Client: A serine on my target sits where two helices of my binder come down onto it. The target is the C-terminal domain-containing protein of the chromosomal replication initiator DnaA type from Filimonas, possibly just one domain of it: MANMLKRERGTFPANPDFEMWLVENKGNFALSSVAAVVCEALRVDIKHLRARDKPQWITDARQIYCYMARNLTNASYNEIAMRICRMHPSVISAERNIKDKIAIQDEIIVEKVNIVYSYFRRVEYANA

My starting design is a 91-residue minibinder: EEEEEEEEDEEILRLFAQQSSDEGGEDDYEDARSLIKRMRKLARKQKNGKTKVQPVVSYVRKALARDPNATDTVLELLEDLVAELEEEAQQ

Structure prediction before any mutation:
């Protein structure tokens, strides 16, 4: 097993620091902070998080918002849902969907999550 | 620093003032000014205040620069942030 992975280590865009960063930053952000970063990173107007529009690029942003909010804030599912005019089961489903897609390395979702993560890191470095 | 925060807040308020030449903009300007003042006051008393505020202020400034009609959306976001900061201050 270990020898089979020796040459391929580091060849795929994985971000092993990301899971660690989420744990370290639980509770450090407000829901409004998470929404702002996700929307800026993915170039979605924040009003679309509350809309019923279903284009995939908006749906992805909304689900990533739910996932990031659960990991970076202490907000309840209900609080997160209220900010996007949804019910808490939608947030549970979104969190699970994004987690599952990261686990299987879905190229589209991983790329978007990495962009969002990089924007959170920009905020950290910009705070002098 | 406080100087950088004041400059950024003044830019945001200037963008709201540009809107106030239209209908309803006078209330938006005063609401934004009140919300920003309260936001900064609450954030200074919290451990993670700067981390919570900075992404929102950055987004607000860019959103208003891009779309003069973003005032309602921006005000809602600021109201949400102030409410979050108020809730944390109590617990």
């Amino acid at each position: 097993m270990a020898n089979m992975l020796k040459r391929e280590r580091g060849t795929f865009p994985a971000n092993p620091d990301f899971e660690m960063w989420l744990v370290e930053n639980k509770g450090n952000f407000a829901l409004s902070s998470v929404a702002a970063v996700v929307c800026e990173a993915l170039r979605v107007d924040i009003k679309h998080l509350r809309a019923r529009d279903k284009p995939q690029w908006i749906t992805d942003a909304r689900q990533i918002y739910c996932y990031m909010a659960r990991n970076l804030t202490n907000a309840s599912y209900n609080e997160i849902a209220m900010r996007i005019c949804r019910m808490h089961p939608s947030v549970i489903s979104a969190e699970r969907n994004i987690k599952d897609k990261i686990a299987i390395q879905d190229e589209i979702i991983v790329e978007k999550v990495n962009i969002v993560y990089s924007y959170f890191r920009r905020v950290e470095y910009a705070n002098a | 620093e406080e100087e950088e925060e004041e400059e950024e807040d003044e830019e945001i308020l200037r963008l709201f003032a540009q809107q106030s030449s239209d209908e309803g903009g006078e209330d938006d300007y005063e609401d934004a000014r009140s919300l920003i003042k309260r936001m900064r006051k609450l954030a200074r008393k919290q451990k993670n205040g700067k981390t919570k505020v900075q992404p929102v202020v950055s987004y607000v400034r860019k959103a208003l620069a891009r779309d003069p009609n973003a005032t309602d959306t921006v005000l809602e976001l600021l109201e949400d942030l102030v409410a979050e900061l108020e809730e944390e201050a109590q617990q």

Consultant: That serine is the target's S32, touched by the binder's third and fourth helices. Every structure and binding verdict here is computed, not measured.

Client: Would ordering K52Q/P55A/E84D give me a better binder than I have now?

Consultant: Yes, a better predicted binder. In helix 3, Q52 hydrogen-bonds to the target's S33 and the backbone of N28 and A30, where lysine mostly just packed. A55 keeps the target's S33 and V123 but lets go of V37. In helix 4, D84 gives up the target's L31 while retaining hydrogen bonds to S32 and a salt bridge to R83. The binder's S58 also gains a hydrogen bond to the target's E40. No swap can take sole credit, and all three enter the working design.

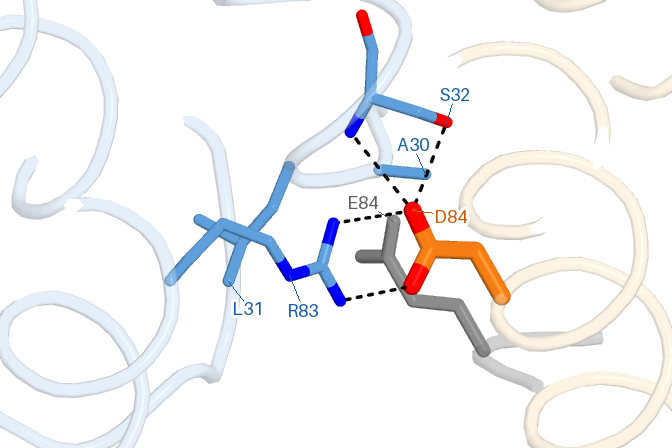
E84D beside the target's A30, L31, S32 and R83, with the old side chain gray, the new one orange and target residues blue. Here and below, any dashes link polar atoms that lie close in one sampled model; a bond that most other predictions lack is treated as absent in the text.

Client: Does the T51S/Q52K/D84E variant lose affinity for the target?

Consultant: Yes, predicted affinity falls sharply, and no reliable pose emerges. Serine removes a methyl group from T51, which rests on the target's F29, while the other swaps restore starting residues. Their effects can't be separated.

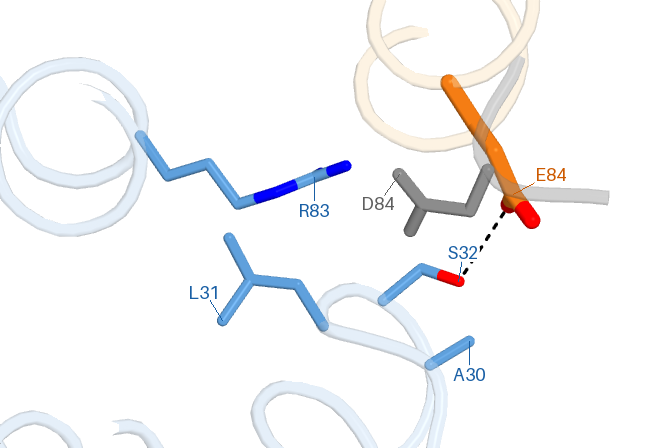
D84E with the target's A30, L31, S32 and R83.

Client: How would you tag Q54L/L77A/D84W: better, worse or tie?

Consultant: Worse by far in the prediction, with no dependable placement. Q54 lies against the target's V123 and N127, L77 against S32 and I46. Tryptophan cannot reproduce D84's salt bridge, though any of these swaps could contribute.

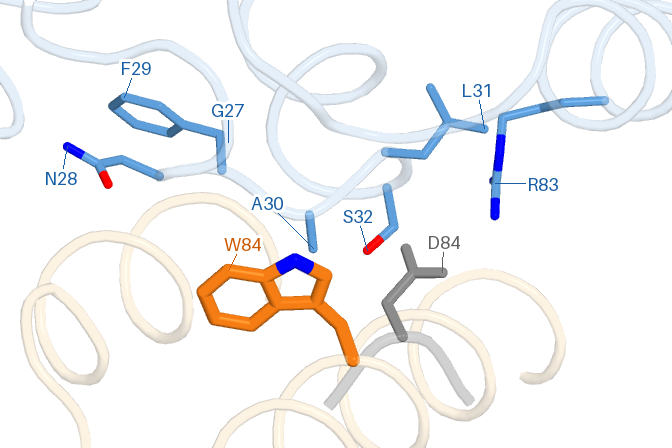
D84W near the target's F29, A30, S32 and R83.

Client: If A63L were the only difference from the working design, would binding remain the same?

Consultant: No, it is expected to decrease greatly. A63, in helix 3, has no consistent target contact, and leucine only grazes the target's D45. A greasy group suits that carboxylate poorly, but the contacts hardly explain so large a drop.

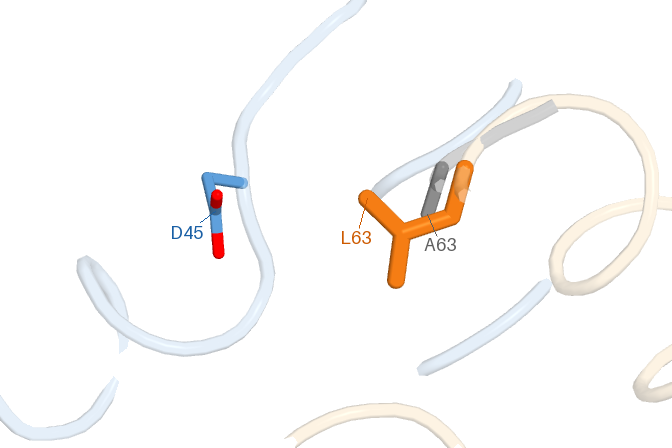
A63L next to the target's D45.

Client: Is binding lost with L77A alone?

Consultant: Yes, modelled binding declines steeply. Leucine reaches from helix 4 to the target's S32 and I46, whereas alanine just brushes I46. The binder's T73 picks up the target's D45, but that apparently cannot replace the missing hydrophobic packing.

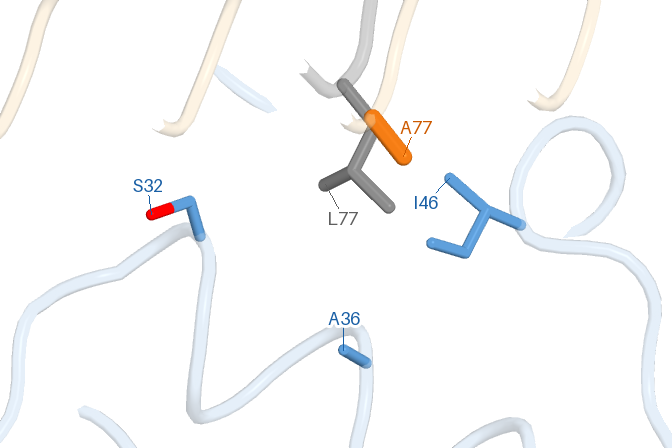
L77A with the target's S32, A36 and I46.

Client: Would R66Y be a better one to order?

Consultant: No, it is predicted to be much worse. Neither residue at this helix 3 position holds a lasting target contact, so the cause is unclear. Losing positive charge near the target's acidic D45 is one possibility.

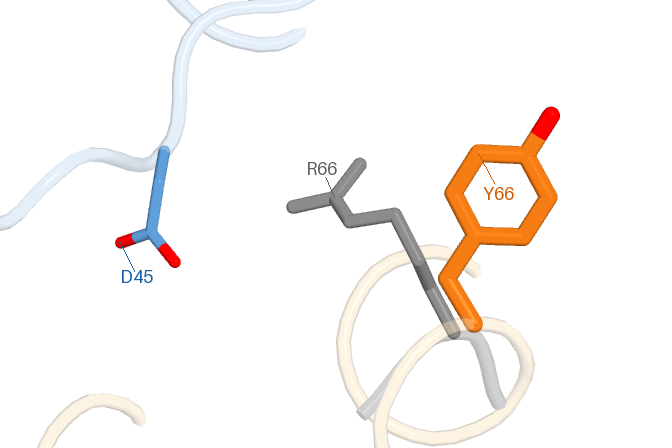
R66Y and the target's D45.

Client: Does Y59W lose affinity?

Consultant: Yes, a large predicted loss, leaving the pose uncertain. From helix 3, Y59 nestles against the target's A36, C39, E40 and I46 and hydrogen-bonds to the I46 backbone. Tryptophan is bulkier and lacks the hydroxyl, so it probably cannot match that fit.

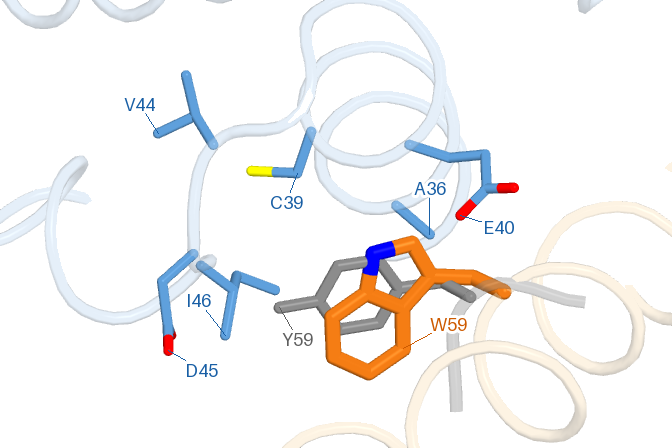
Y59W among the target's A36, C39, E40 and I46.

Client: Better, worse or tie for Q52Y?

Consultant: Much worse, as computed, and without a trustworthy pose. Glutamine's slim amide bonds to the backbone of the target's loop at N28 and A30. A rigid ring seems ill suited to that space.

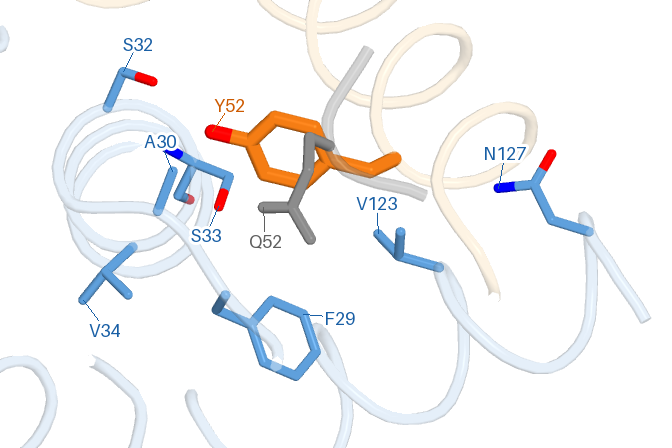
Q52Y laid onto the earlier design's pose, near the target's F29, A30 and S33.

Client: Would binding stay the same with Y59E/R66E/L77H?

Consultant: No, predicted binding drops heavily, and the binder finds no clear position. The swaps remove the ring and leucine that flank the target's I46, and add negative charge facing its E40 and D45. Each is a plausible cause.

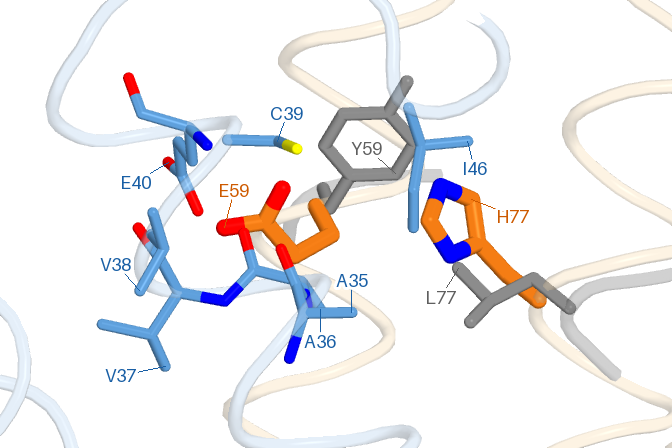
Y59E and L77H laid onto the earlier design's pose, by the target's A36, E40 and I46.

Client: Is binding lost with L81R?

Consultant: Yes, it declines severely in the prediction, with no settled pose. L81, in helix 4, only skims the target's S32, so direct contact explains little. A long, charged arginine may crowd the interface or disturb the binder's own packing.

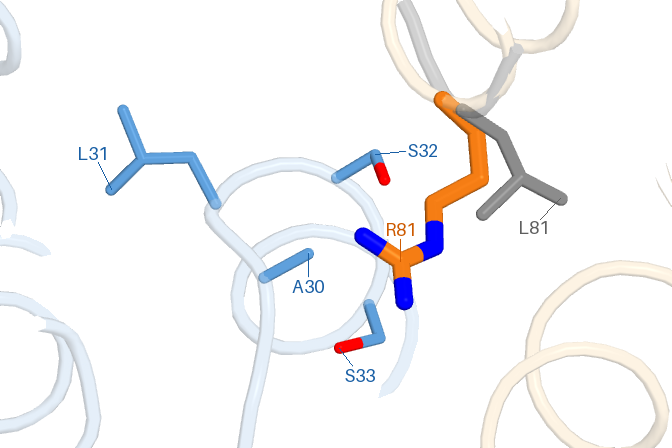
L81R laid onto the earlier design's pose, near the target's L31, S32 and S33.

Client: Would ordering D84N get me a better binder?

Consultant: No, a far worse one is predicted, with no reliable pose. Asparagine has nearly the same shape but no charge. That suggests the carboxylate matters, both for accepting hydrogen bonds from the target's S32 and for pairing with R83.

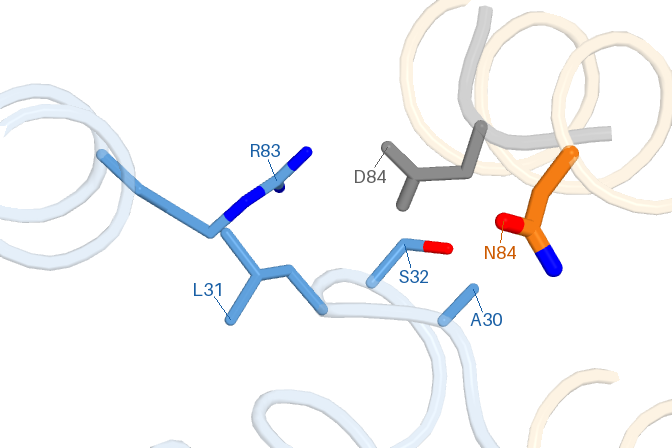
D84N beside the target's A30, S32 and R83.

Client: Does Y59K/E76V/L81F cost affinity?

Consultant: Yes, a great deal of predicted affinity, and the placement becomes doubtful. Lysine replaces the Y59 ring, valine cannot keep E76's salt bridge from helix 4 to the target's R50, and phenylalanine adds bulk near S32. The blame can't be divided.

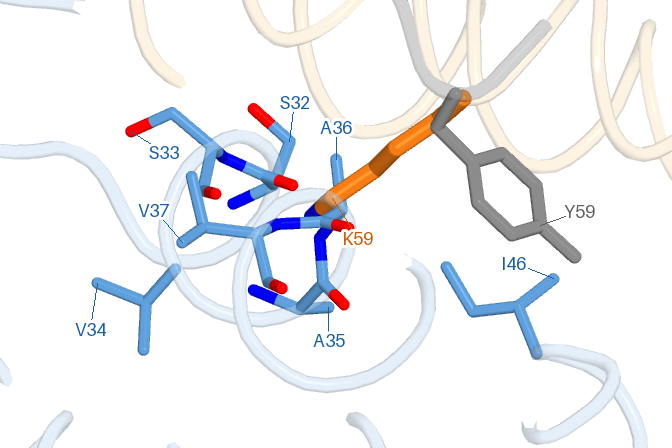
Y59K laid onto the earlier design's pose, near the target's S33, A36 and I46.

Client: What tag does Q52W get?

Consultant: Worse, by a wide predicted margin, with the pose unresolved. As with tyrosine, a large ring probably cannot copy glutamine's hydrogen bonds between the target's loop and S33.

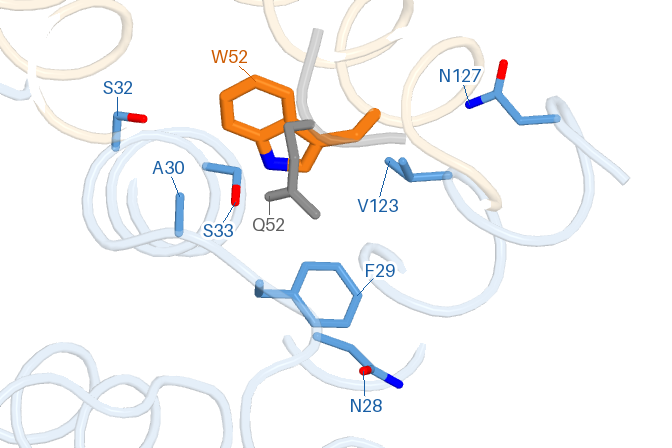
Q52W laid onto the earlier design's pose, by the target's N28, F29, A30 and S33.

Client: If Q52A/Q54T/Y59F were the only changes, would binding hold steady?

Consultant: No, it should decrease greatly by the prediction, which offers no dependable pose. Alanine removes Q52's amide, threonine shortens the reach toward the target's V123 and N127, and phenylalanine drops Y59's hydroxyl. Lost hydrogen bonds are a likely cause, but this variant doesn't isolate any.

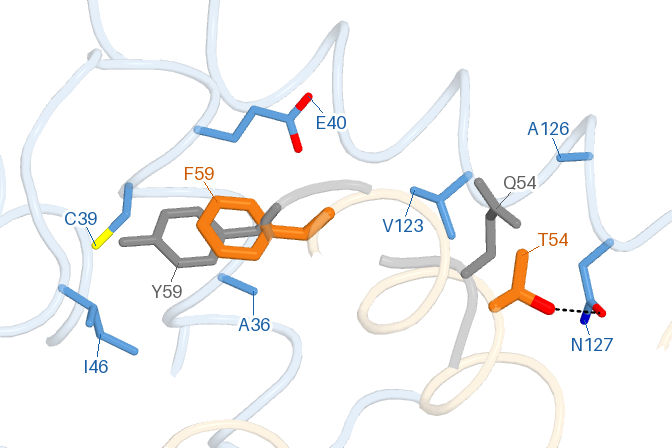
Y59F and Q54T with the target's A36, E40, I46, V123 and N127.

Client: Is binding lost with S58A?

Consultant: Yes, predicted binding declines, though less drastically. Serine in helix 3 hydrogen-bonds to the target's E40, while alanine makes no regular contact. That small hydroxyl appears to earn its place.

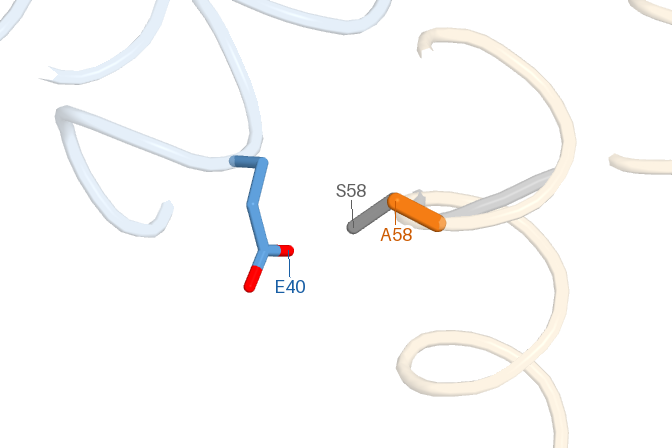
S58A opposite the target's E40.

Client: Would S58Y give me a better binder?

Consultant: No, a much worse predicted binder. Tyrosine packs against the target's E40 and Y119 but loses serine's hydrogen bond. The binder's K62 also loses its salt bridge to E40, and R66 forms one instead. The ring seems to disrupt a favorable polar arrangement.

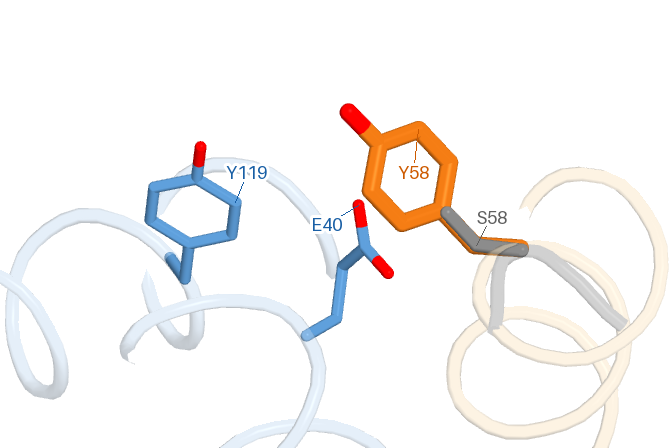
S58Y with the target's E40 and Y119.

Client: Does T51M lose affinity?

Consultant: No, it gains predicted affinity. Threonine in helix 3 touches only the target's F29. Methionine reaches N28, F29 and N127, and its backbone hydrogen-bonds to N127, although the binder's Q54 loses that contact. The longer, flexible side chain probably covers this patch more fully. It joins the working design.

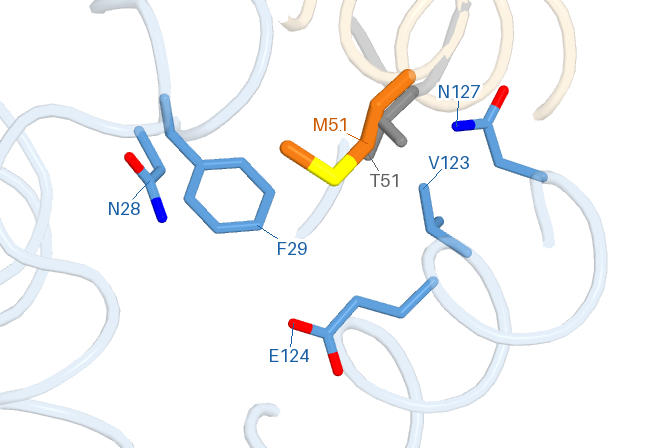
T51M among the target's N28, F29, V123 and N127.

Client: Which design comes out best overall?

Consultant: T51M/K52Q/P55A/E84D, which has a confidently modelled interface and is predicted to bind far better than the start: EEEEEEEEDEEILRLFAQQSSDEGGEDDYEDARSLIKRMRKLARKQKNGKMQVQAVVSYVRKALARDPNATDTVLELLEDLVADLEEEAQQ

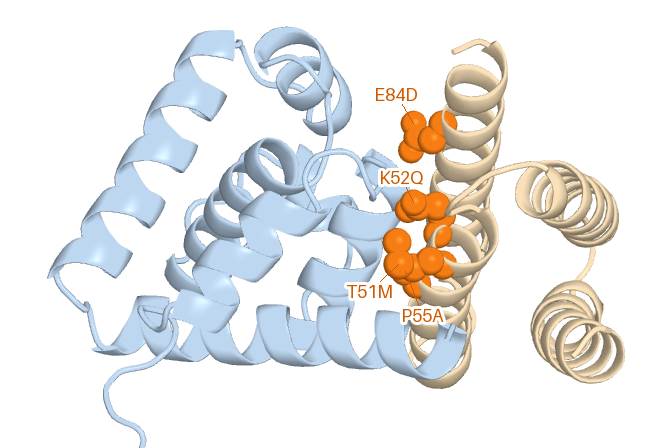
The whole final complex, target pale blue and binder pale orange, with side chains that differ from the start as orange spheres.

Client: So what does this target want from a binder?

Consultant: The predictions favor polar anchors combined with closely fitted packing. On helix 3, that means methionine at 51 over the target's F29, glutamine at 52 bonding to the loop backbone and S33, serine at 58 for E40, and tyrosine at 59 against A36 and I46. On helix 4, they favor leucine at 77 on I46 and aspartate at 84 for S32 and R83. The binder's A55 and the salt bridges from K62, E76 and D80 are present too, but untested individually.

They argue against large rings at 52 and 58, tryptophan at 59, trimming 77 and neutralizing 84. They also favor keeping A63, R66 and L81, where little direct contact is no guarantee that a swap is harmless.